The target is a thioredoxin domain-containing protein from Novosphingobium.

Target sequence: MACLCAGLSLAAAPATRFPAWRATTIDGANLDLSAADRKVVVVNYWATWCAPCRVEMPMLDAAYARFHGEAVEMIGIALDSGASRDKIRRAVRVSFPLARLADTSIKPSQVPGALPETRIYGRDGRLRYTFRAGKDTLDGPTLDRILATLSAER

Starting minibinder: MRLPPLSPAEMRRLAVRLARKFYRETGDIETAVDLVNEYLFQRYGAEALMAYTEEELERVLRA

Computed backbone of the complex, before any changes:
């Protein structure tokens, strides 16, 4: 069986790569998170009307406090349609950046069909983990282990 | 399965109709708007939420 296309240059489908990303946070900061920064990126999709989303926020925030810096970034993407900054701030208390979907370059087709969902991208910009409500419980020890491992990769 | 897409104008009209319905049922503007967002997200996905704003719905309900 002749199996090897020599590993050459079939264009890898980059659908699992972190897209070039721009966001304006609810605090007015402009972020440009790209693979060129070589950070692990945690993206949490949520909404103020999603009670299970809000319940997981403290766990995410604790990991952010332990890991954010040169190697790890986190952002929460609120799907709320034009919700005021005040409504979003009342819904959660976290230190990591929050942005409304409409204030990002994320296309609606890239958004999960159910909430919450957390996606974790490696330093090379590739999607490494997806945690979906009701399927994969994301807890603090698991998240810490993932972030420590991924941030140690070159 | 998601419902077939509506035009942005049709989606906005549906959102307004649902907002009024939920407001009649709950008596609370913020709760009504949250219910519209959840209902439309479940049936049409995130694209639906781009057709209107919470401010627009709140304005309609206060009028």
């Amino acid at each position: 069986m002749a199996c090897l296309c020599a590993g050459l240059s079939l264009a890898a489908a980059p659908a699992t790569r972190f897209p070039a990303w721009r966001a304006t946070t609810i605090d007015g900061a402009n972020l440009d998170l790209s693979a060129a920064d070589r950070k692990v990126v945690v993206v949490n999709y949520w909404a103020t009307w999603c009670a299970p989303c809000r319940v997981e926020m403290p766990m995410l925030d604790a990991a952010y406090a332990r890991f954010h810096g040169e190697a790890v970034e986190m952002i929460g993407i609120a799907l709320d349609s034009g919700a005021s900054r005040d409504k979003i701030r009342r819904a959660v208390r976290v230190s990591f950046p929050l942005a409304r979907l409409a204030d990002t370059s994320i296309k609606p087709s890239q958004v999960p069909g159910a909430l919450p969902e957390t996606r974790i991208y490696g330093r090379d910009g590739r999607l490494r983990y997806t945690f979906r409500a009701g399927k994969d419980t994301l807890d603090g020890p698991t998240l810490d282990r993932i972030l420590a491992t991924l941030s140690a990769e070159r | 399965m998601r419902l077939p897409p509506l035009s942005p104008a049709e989606m906005r009209r549906l959102a307004v109709r649902l907002a009024r319905k939920f407001y009649r049922e709950t008596g609370d503007i913020e709760t009504a708007v949250d219910l519209v967002n959840e209902y439309l997200f479940q049936r049409y996905g995130a694209e639906a939420l781009m057709a209107y704003t919470e401010e627009e719905l709140e304005r309609v309900l206060r009028a």

Every structure and outcome described here is a computed prediction, and none has been checked by experiment.

What does p.Glu38Asn + p.Glu54Trp do to the starting binder, our first reference?

Prediction: The candidate is predicted to bind worse. In the reference, Glu38 rests against the target's Trp49, while Glu54 forms a salt bridge with target Lys87 and a backbone hydrogen bond with Ser81. Tryptophan cannot supply that charge, which may matter, but the new complex is too uncertain to trace its contacts.

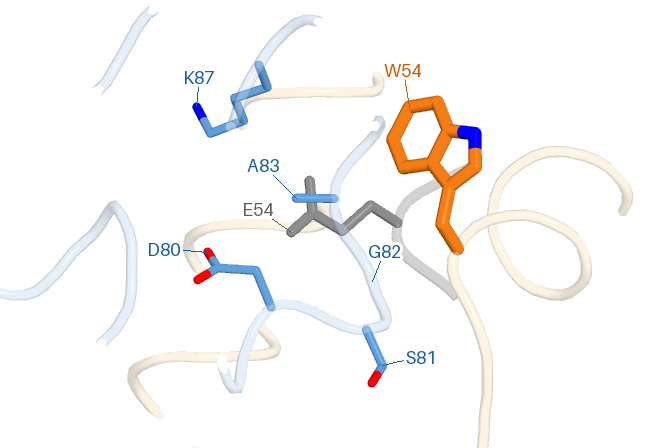
The p.Glu54Trp site near target Asp80, Ser81 and Lys87, with the old side chain gray, the new one orange and target residues blue. The close-ups each come from a single predicted structure, whose polar contacts are dashed; the discussion ignores those that don't recur across predictions.

How does p.Glu30Arg + p.Tyr52Arg fare?

Prediction: The pair is predicted to be damaging. Binder Glu30 touches the target's Lys87 and pairs with its Arg90, and binder Tyr52 lies against target Ser81. No reliable binding mode emerges, though an arginine facing two positive residues would plausibly be repelled.

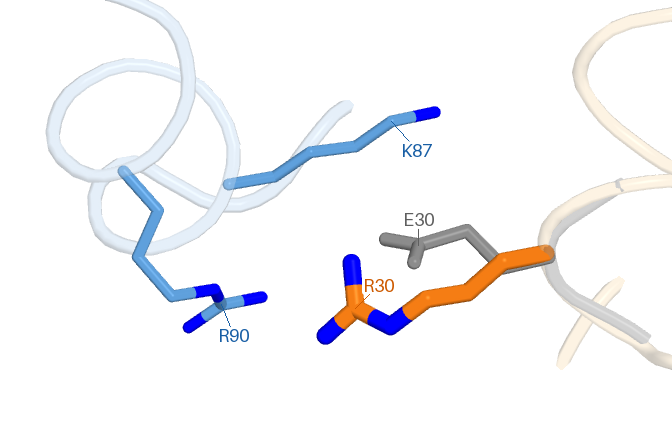
The p.Glu30Arg site with target Lys87 and Arg90.

What happens with p.Phe41Val + p.Glu47Asp?

Prediction: Much worse binding is expected. The binder's Phe41 nestles among the target's Trp49, Leu79, Gly113, Ala114 and Leu115, and its Glu47 meets target Pro108. The candidate cannot be placed with confidence, but valine is probably too small to fill the ring's largely hydrophobic site.

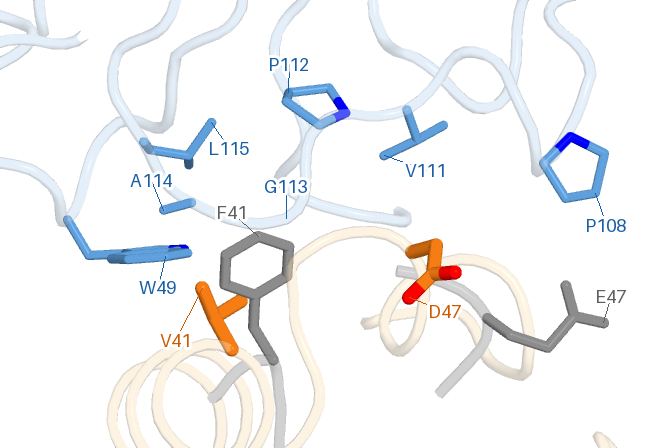
The p.Phe41Val + p.Glu47Asp sites with target Trp49, Pro108 and Leu115.

What about p.Met50Phe + p.Glu54His?

Prediction: This candidate is predicted to bind worse, and its position on the target is unresolved. A rigid ring replaces the flexible methionine that lies against target Ala102 and Pro108, while histidine removes the negative charge facing target Lys87. Either could be responsible.

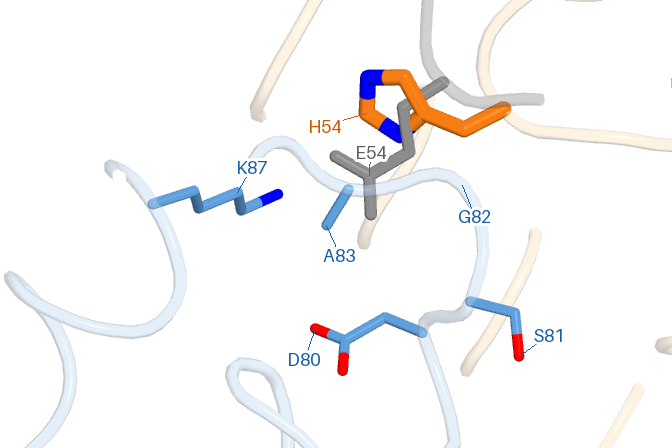
The p.Glu54His site with target Asp80, Ser81 and Lys87.

How does the binder respond to p.Ala46Pro + p.Leu49Val in its third helix?

Prediction: The mutations are predicted to be damaging. Pro46 keeps alanine's contact with target Val111 and adds Gly113. Val49 retains the backbone hydrogen bond to target Ser81 but loses leucine's contact with Leu79, so the lost hydrophobic packing may outweigh the gain.

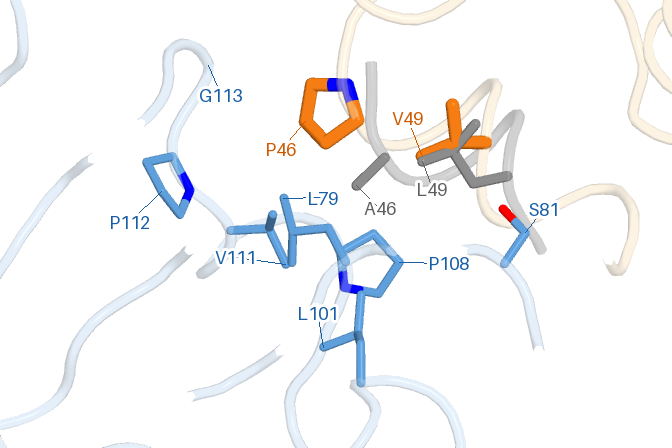
The p.Ala46Pro + p.Leu49Val sites with target Leu79, Ser81, Val111 and Gly113.

What is the effect of p.Asn37Gly + p.Glu54Asp?

Prediction: The pair is predicted to be advantageous, and both mutations enter the reference. Gly37 gives up most of asparagine's contact with target Trp49. Asp54 keeps the salt bridge to target Lys87, still near the like-charged Asp80, but loses glutamate's contacts with Ser81, Gly82 and Ala83.

Binder Thr53 now meets target Gly82, while binder Glu30 leaves Lys87 and binder Leu49 loses its hydrogen bond to Ser81. These shifts do not readily explain the gain.

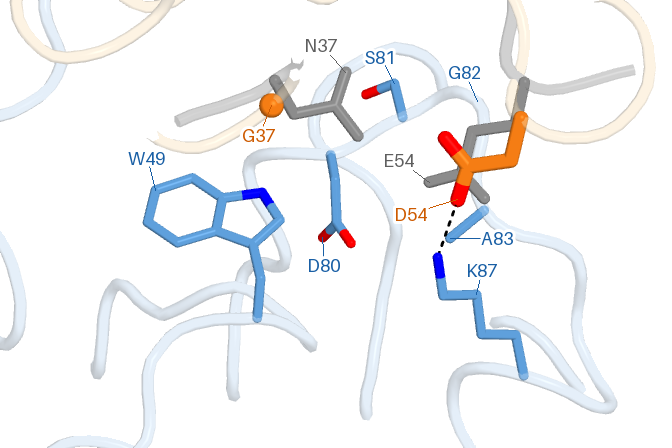
The p.Asn37Gly + p.Glu54Asp sites with target Trp49, Asp80 and Lys87.

Where does p.Val33Thr + p.Leu49Arg lead?

Prediction: The candidate is predicted to bind far worse than the new reference, with no dependable placement. Binder Val33 only grazes target Lys87, whereas binder Leu49 sits against target Leu79 and Asp80. Arginine could in principle pair with Asp80, but its charge may be unwelcome beside Leu79.

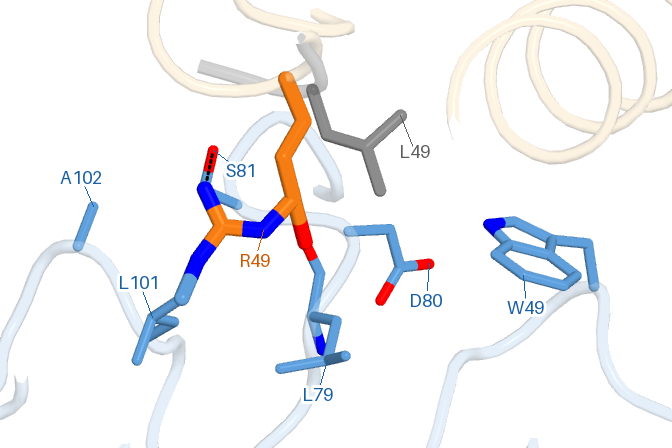
The p.Leu49Arg site with target Trp49, Leu79 and Asp80.

What follows from p.Asp34Thr + p.Phe41Tyr?

Prediction: The combination is predicted to be strongly damaging. Thr34 still touches target Trp49, but aspartate's salt bridge to Lys87 becomes a hydrogen bond. Tyr41 stays against target Trp49, Leu79 and Leu115, trading packing with Gly113 and Ala114 for hydrogen bonds to the backbone of Pro112 and Ala114. The new bonds may not repay the lost charge pair and the cost of burying a hydroxyl.

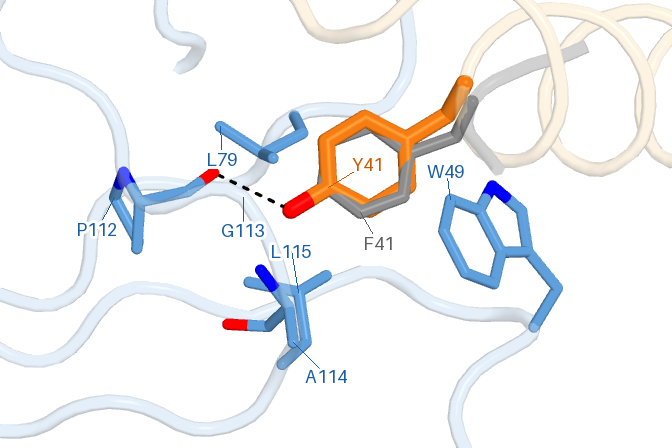
The p.Phe41Tyr site with target Trp49, Leu79, Pro112 and Ala114.

How does p.Glu38Gln + p.Leu49Phe compare?

Prediction: Binding is expected to be worse. Gln38 touches target Trp49 as glutamate does. Phe49 keeps the contact with target Leu79 and exchanges Asp80 for Ser81, where it also makes a backbone hydrogen bond. Nothing in these contacts clearly accounts for the decline.

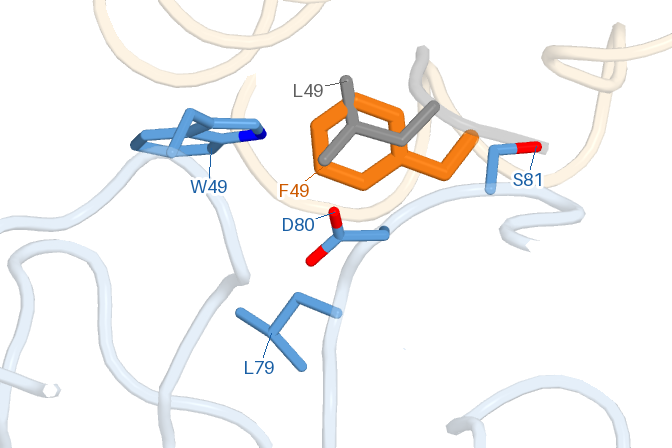
The p.Leu49Phe site with target Leu79, Asp80 and Ser81.

What does p.Ala46Leu + p.Met50Ser bring?

Prediction: This candidate is predicted to bind much worse. Leu46 presses against target Leu101, Pro108 and Val111, which alanine only brushes. However, Ser50 loses methionine's hold on target Ala102, and binder Glu47 leaves Pro108. Extra bulk at one position apparently fails to replace the long side chain a turn away.

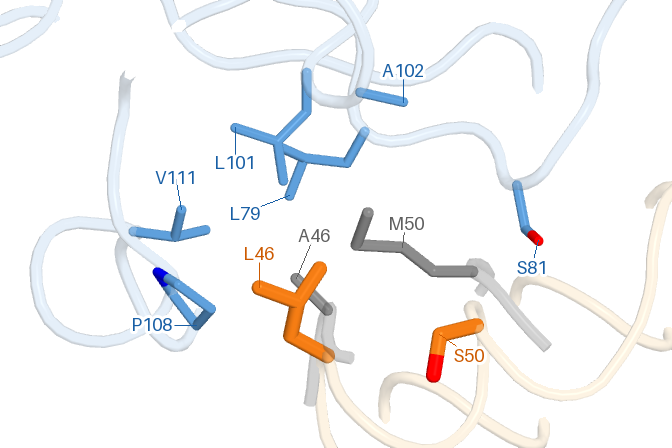
The p.Ala46Leu + p.Met50Ser sites with target Leu101, Ala102, Pro108 and Val111.

What happens with p.Glu38Phe + p.Leu49Val?

Prediction: The pair is predicted to be highly damaging. Phe38 preserves the contact with target Trp49 without adding partners. Val49 loses target Asp80 and scarcely reaches Leu79, while binder Met50 shifts from Ala102 to Leu101. Valine again looks too short, though the ring may share the blame.

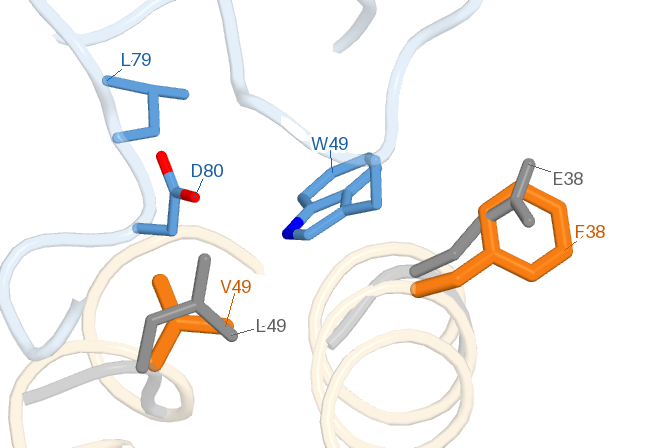
The p.Glu38Phe + p.Leu49Val sites with target Trp49, Leu79 and Asp80.

And p.Ala46Pro + p.Leu49Arg?

Prediction: Far worse binding is predicted, and the modelled complex is unreliable. Proline may strain the binder's helix where alanine skims target Val111, and arginine replaces a hydrophobic partner of target Leu79 with a charge.

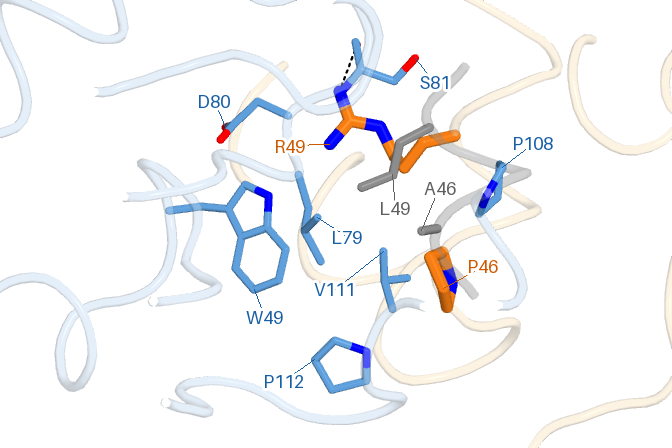
The p.Ala46Pro + p.Leu49Arg sites with target Leu79, Asp80 and Val111.

What comes of p.Ala19Val + p.Ala51Ser?

Prediction: The pair is predicted to be strongly advantageous, and the candidate becomes the reference. Neither position, in the binder's first and third helices, makes a lasting target contact before or after. Binder Met50 gains target Leu101, while binder Leu49 loses Leu79. An indirect effect on the helices is possible, but the contacts leave so large a gain unexplained.

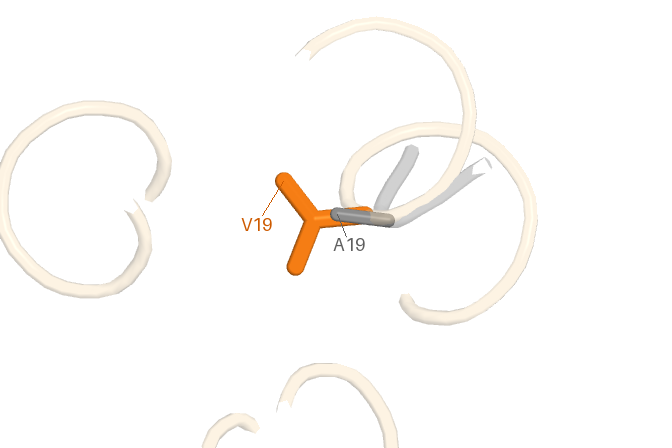
The p.Ala19Val site, with no target residue close enough to draw.

How does p.Glu38Met + p.Asp54Tyr fare?

Prediction: It is predicted to bind much worse. Met38 stays against target Trp49. Tyr54 still touches target Gly82 but loses the backbone hydrogen bond that aspartate makes there in this reference, along with the Lys87 salt bridge. Those losses may outweigh the relief of removing a negative charge beside target Asp80.

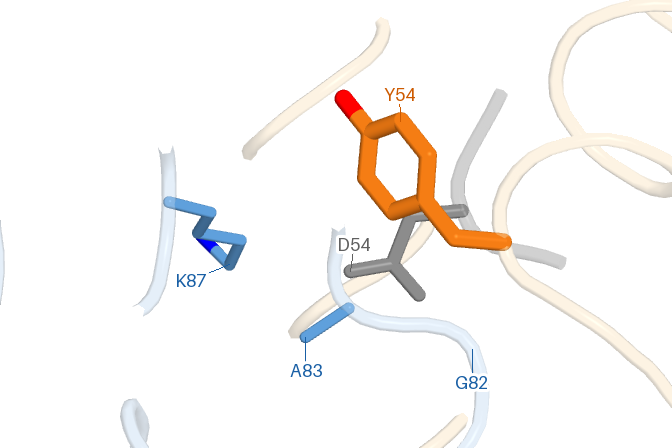
The p.Asp54Tyr site with target Gly82, Ala83 and Lys87.

What is the outcome of p.Arg2Asn + p.Leu49Ile?

Prediction: The mutations are predicted to be severely damaging. Asn2 loses arginine's hydrogen bond to the backbone of target Gly113. Ile49 swaps target Asp80 for Leu79 and a backbone hydrogen bond to Ser81. The whole binder shifts, taking its Met50 off Ala102 and breaking its Asp54 hydrogen bond to Gly82, so the cost may be spread across the interface.

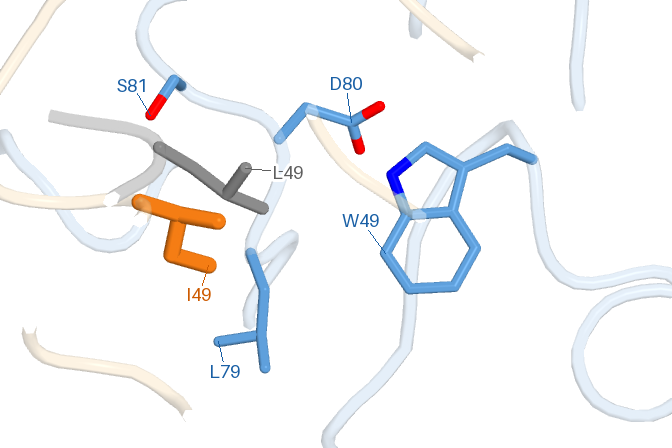
The p.Leu49Ile site with target Leu79, Asp80 and Ser81.

What about p.Ala46Val + p.Tyr52Asp?

Prediction: Much worse binding is expected, with no trustworthy arrangement of the complex. Binder Ala46 now sits against target Leu79, where branched valine may crowd it. Binder Tyr52 only skims target Gly82, but aspartate would add negative charge near the loop carrying Asp80.

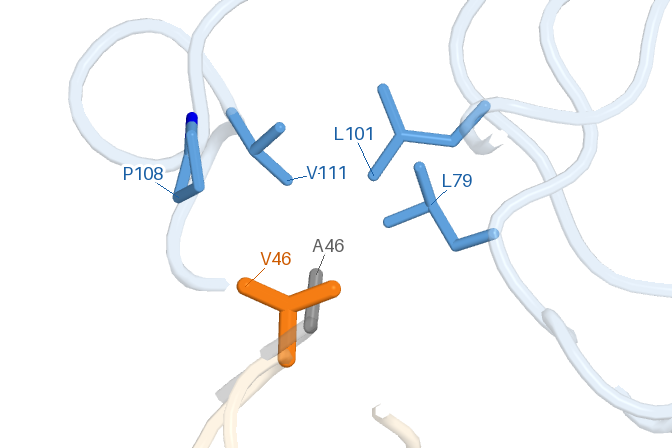
The p.Ala46Val site with target Leu79, Leu101, Pro108 and Val111.

What does p.Ser7Pro + p.Leu14Lys do?

Prediction: The candidate is predicted to bind better and becomes the reference. Neither binder position has a persistent target contact, before or after. Proline might stiffen the opening loop and lysine might suit an exposed spot on the first helix, but the interface offers no explanation.

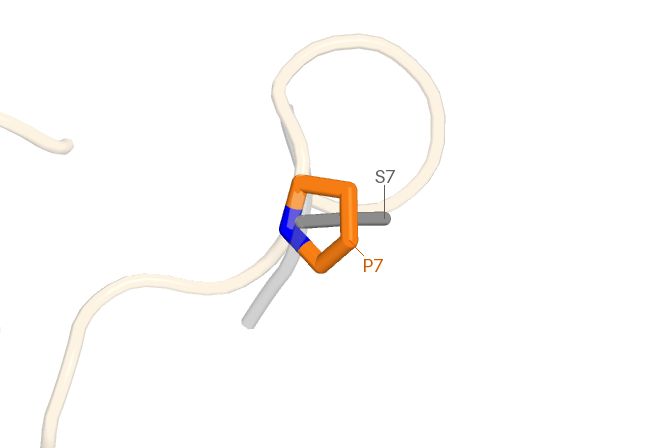
The p.Ser7Pro site, with no target residue close enough to draw.

How does the binder respond to p.Asp54Gly + p.Glu55Arg?

Prediction: The pair is predicted to be strongly damaging. Gly54 loses the salt bridge to target Lys87 and the contacts with Gly82, making a backbone hydrogen bond to Ser81 instead. Position 55 stays clear of the target with either side chain. The missing acid is a likely cause, although glycine may also loosen the fourth helix.

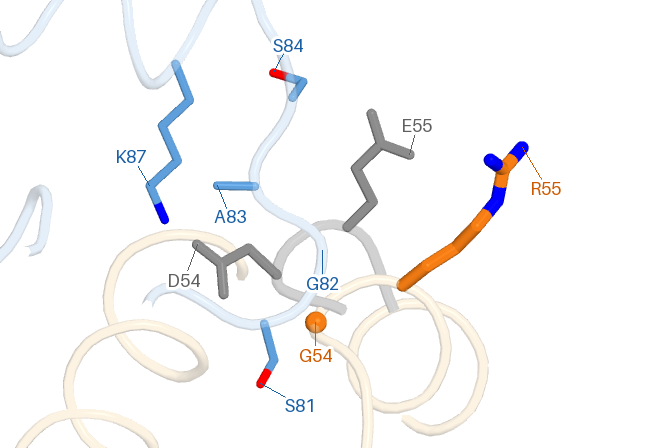
The p.Asp54Gly + p.Glu55Arg sites with target Ser81, Gly82 and Lys87.

What happens with p.Phe41Arg + p.Glu47Leu?

Prediction: The candidate is predicted to bind far worse and has no convincing placement. Leucine could plausibly take over glutamate's contact with target Pro108. Arginine is the likelier problem, since it brings a charge to the site that phenylalanine fills among target Trp49, Leu79 and Leu115.

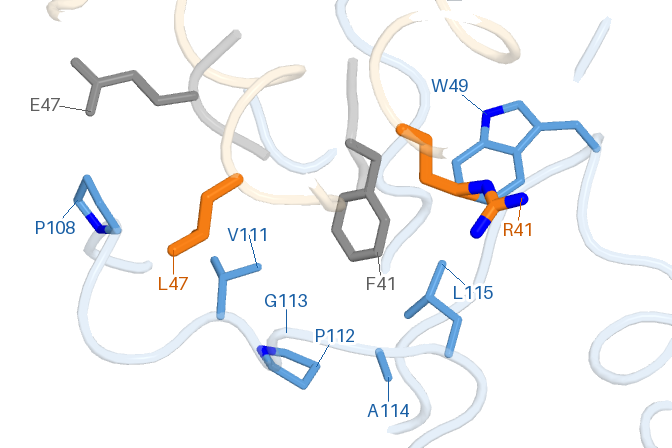
The p.Phe41Arg + p.Glu47Leu sites with target Trp49, Pro108 and Leu115.

The best design overall carries p.Ser7Pro + p.Leu14Lys + p.Ala19Val + p.Asn37Gly + p.Ala51Ser + p.Glu54Asp. It is predicted to bind far better than the starting binder, and its interface is modelled with confidence.

Final sequence: MRLPPLPPAEMRRKAVRLVRKFYRETGDIETAVDLVGEYLFQRYGAEALMSYTDEELERVLRA

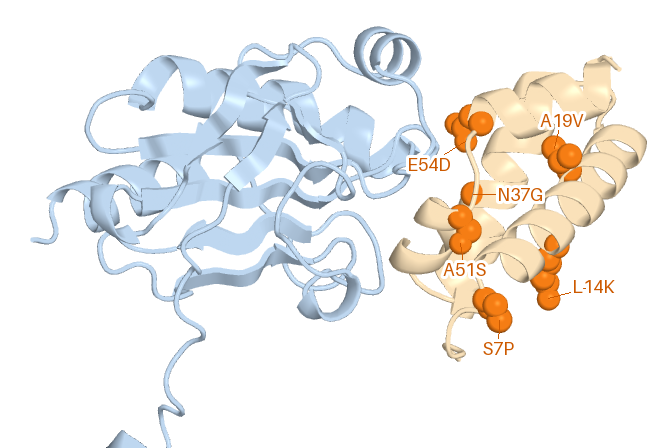
The whole final complex, with the target pale blue, the binder pale orange and the side chains that differ from the start as orange spheres.

So what does this target want? The predictions favor a binder with phenylalanine at 41, set among target Trp49, Leu79 and Gly113 to Leu115, and a long, flexible methionine at 50 against target Leu101, Ala102 and Pro108. They favor acids at 34 and 54 to pair with target Lys87, with aspartate at both in the best design. Around these, the binder keeps Glu38 on target Trp49, a small Ala46 on Leu79, Glu47 on Pro108 and Leu49 beside Asp80.

The predictions discourage removing either acid, putting a smaller or more polar residue at 41, enlarging Ala46, or replacing Leu49 or Met50. Substitutions away from the interface are worth exploring, since they feature in the largest predicted gain. Because every mutation comes with a partner, these preferences are inferences from patterns, and no single mutation's effect is established.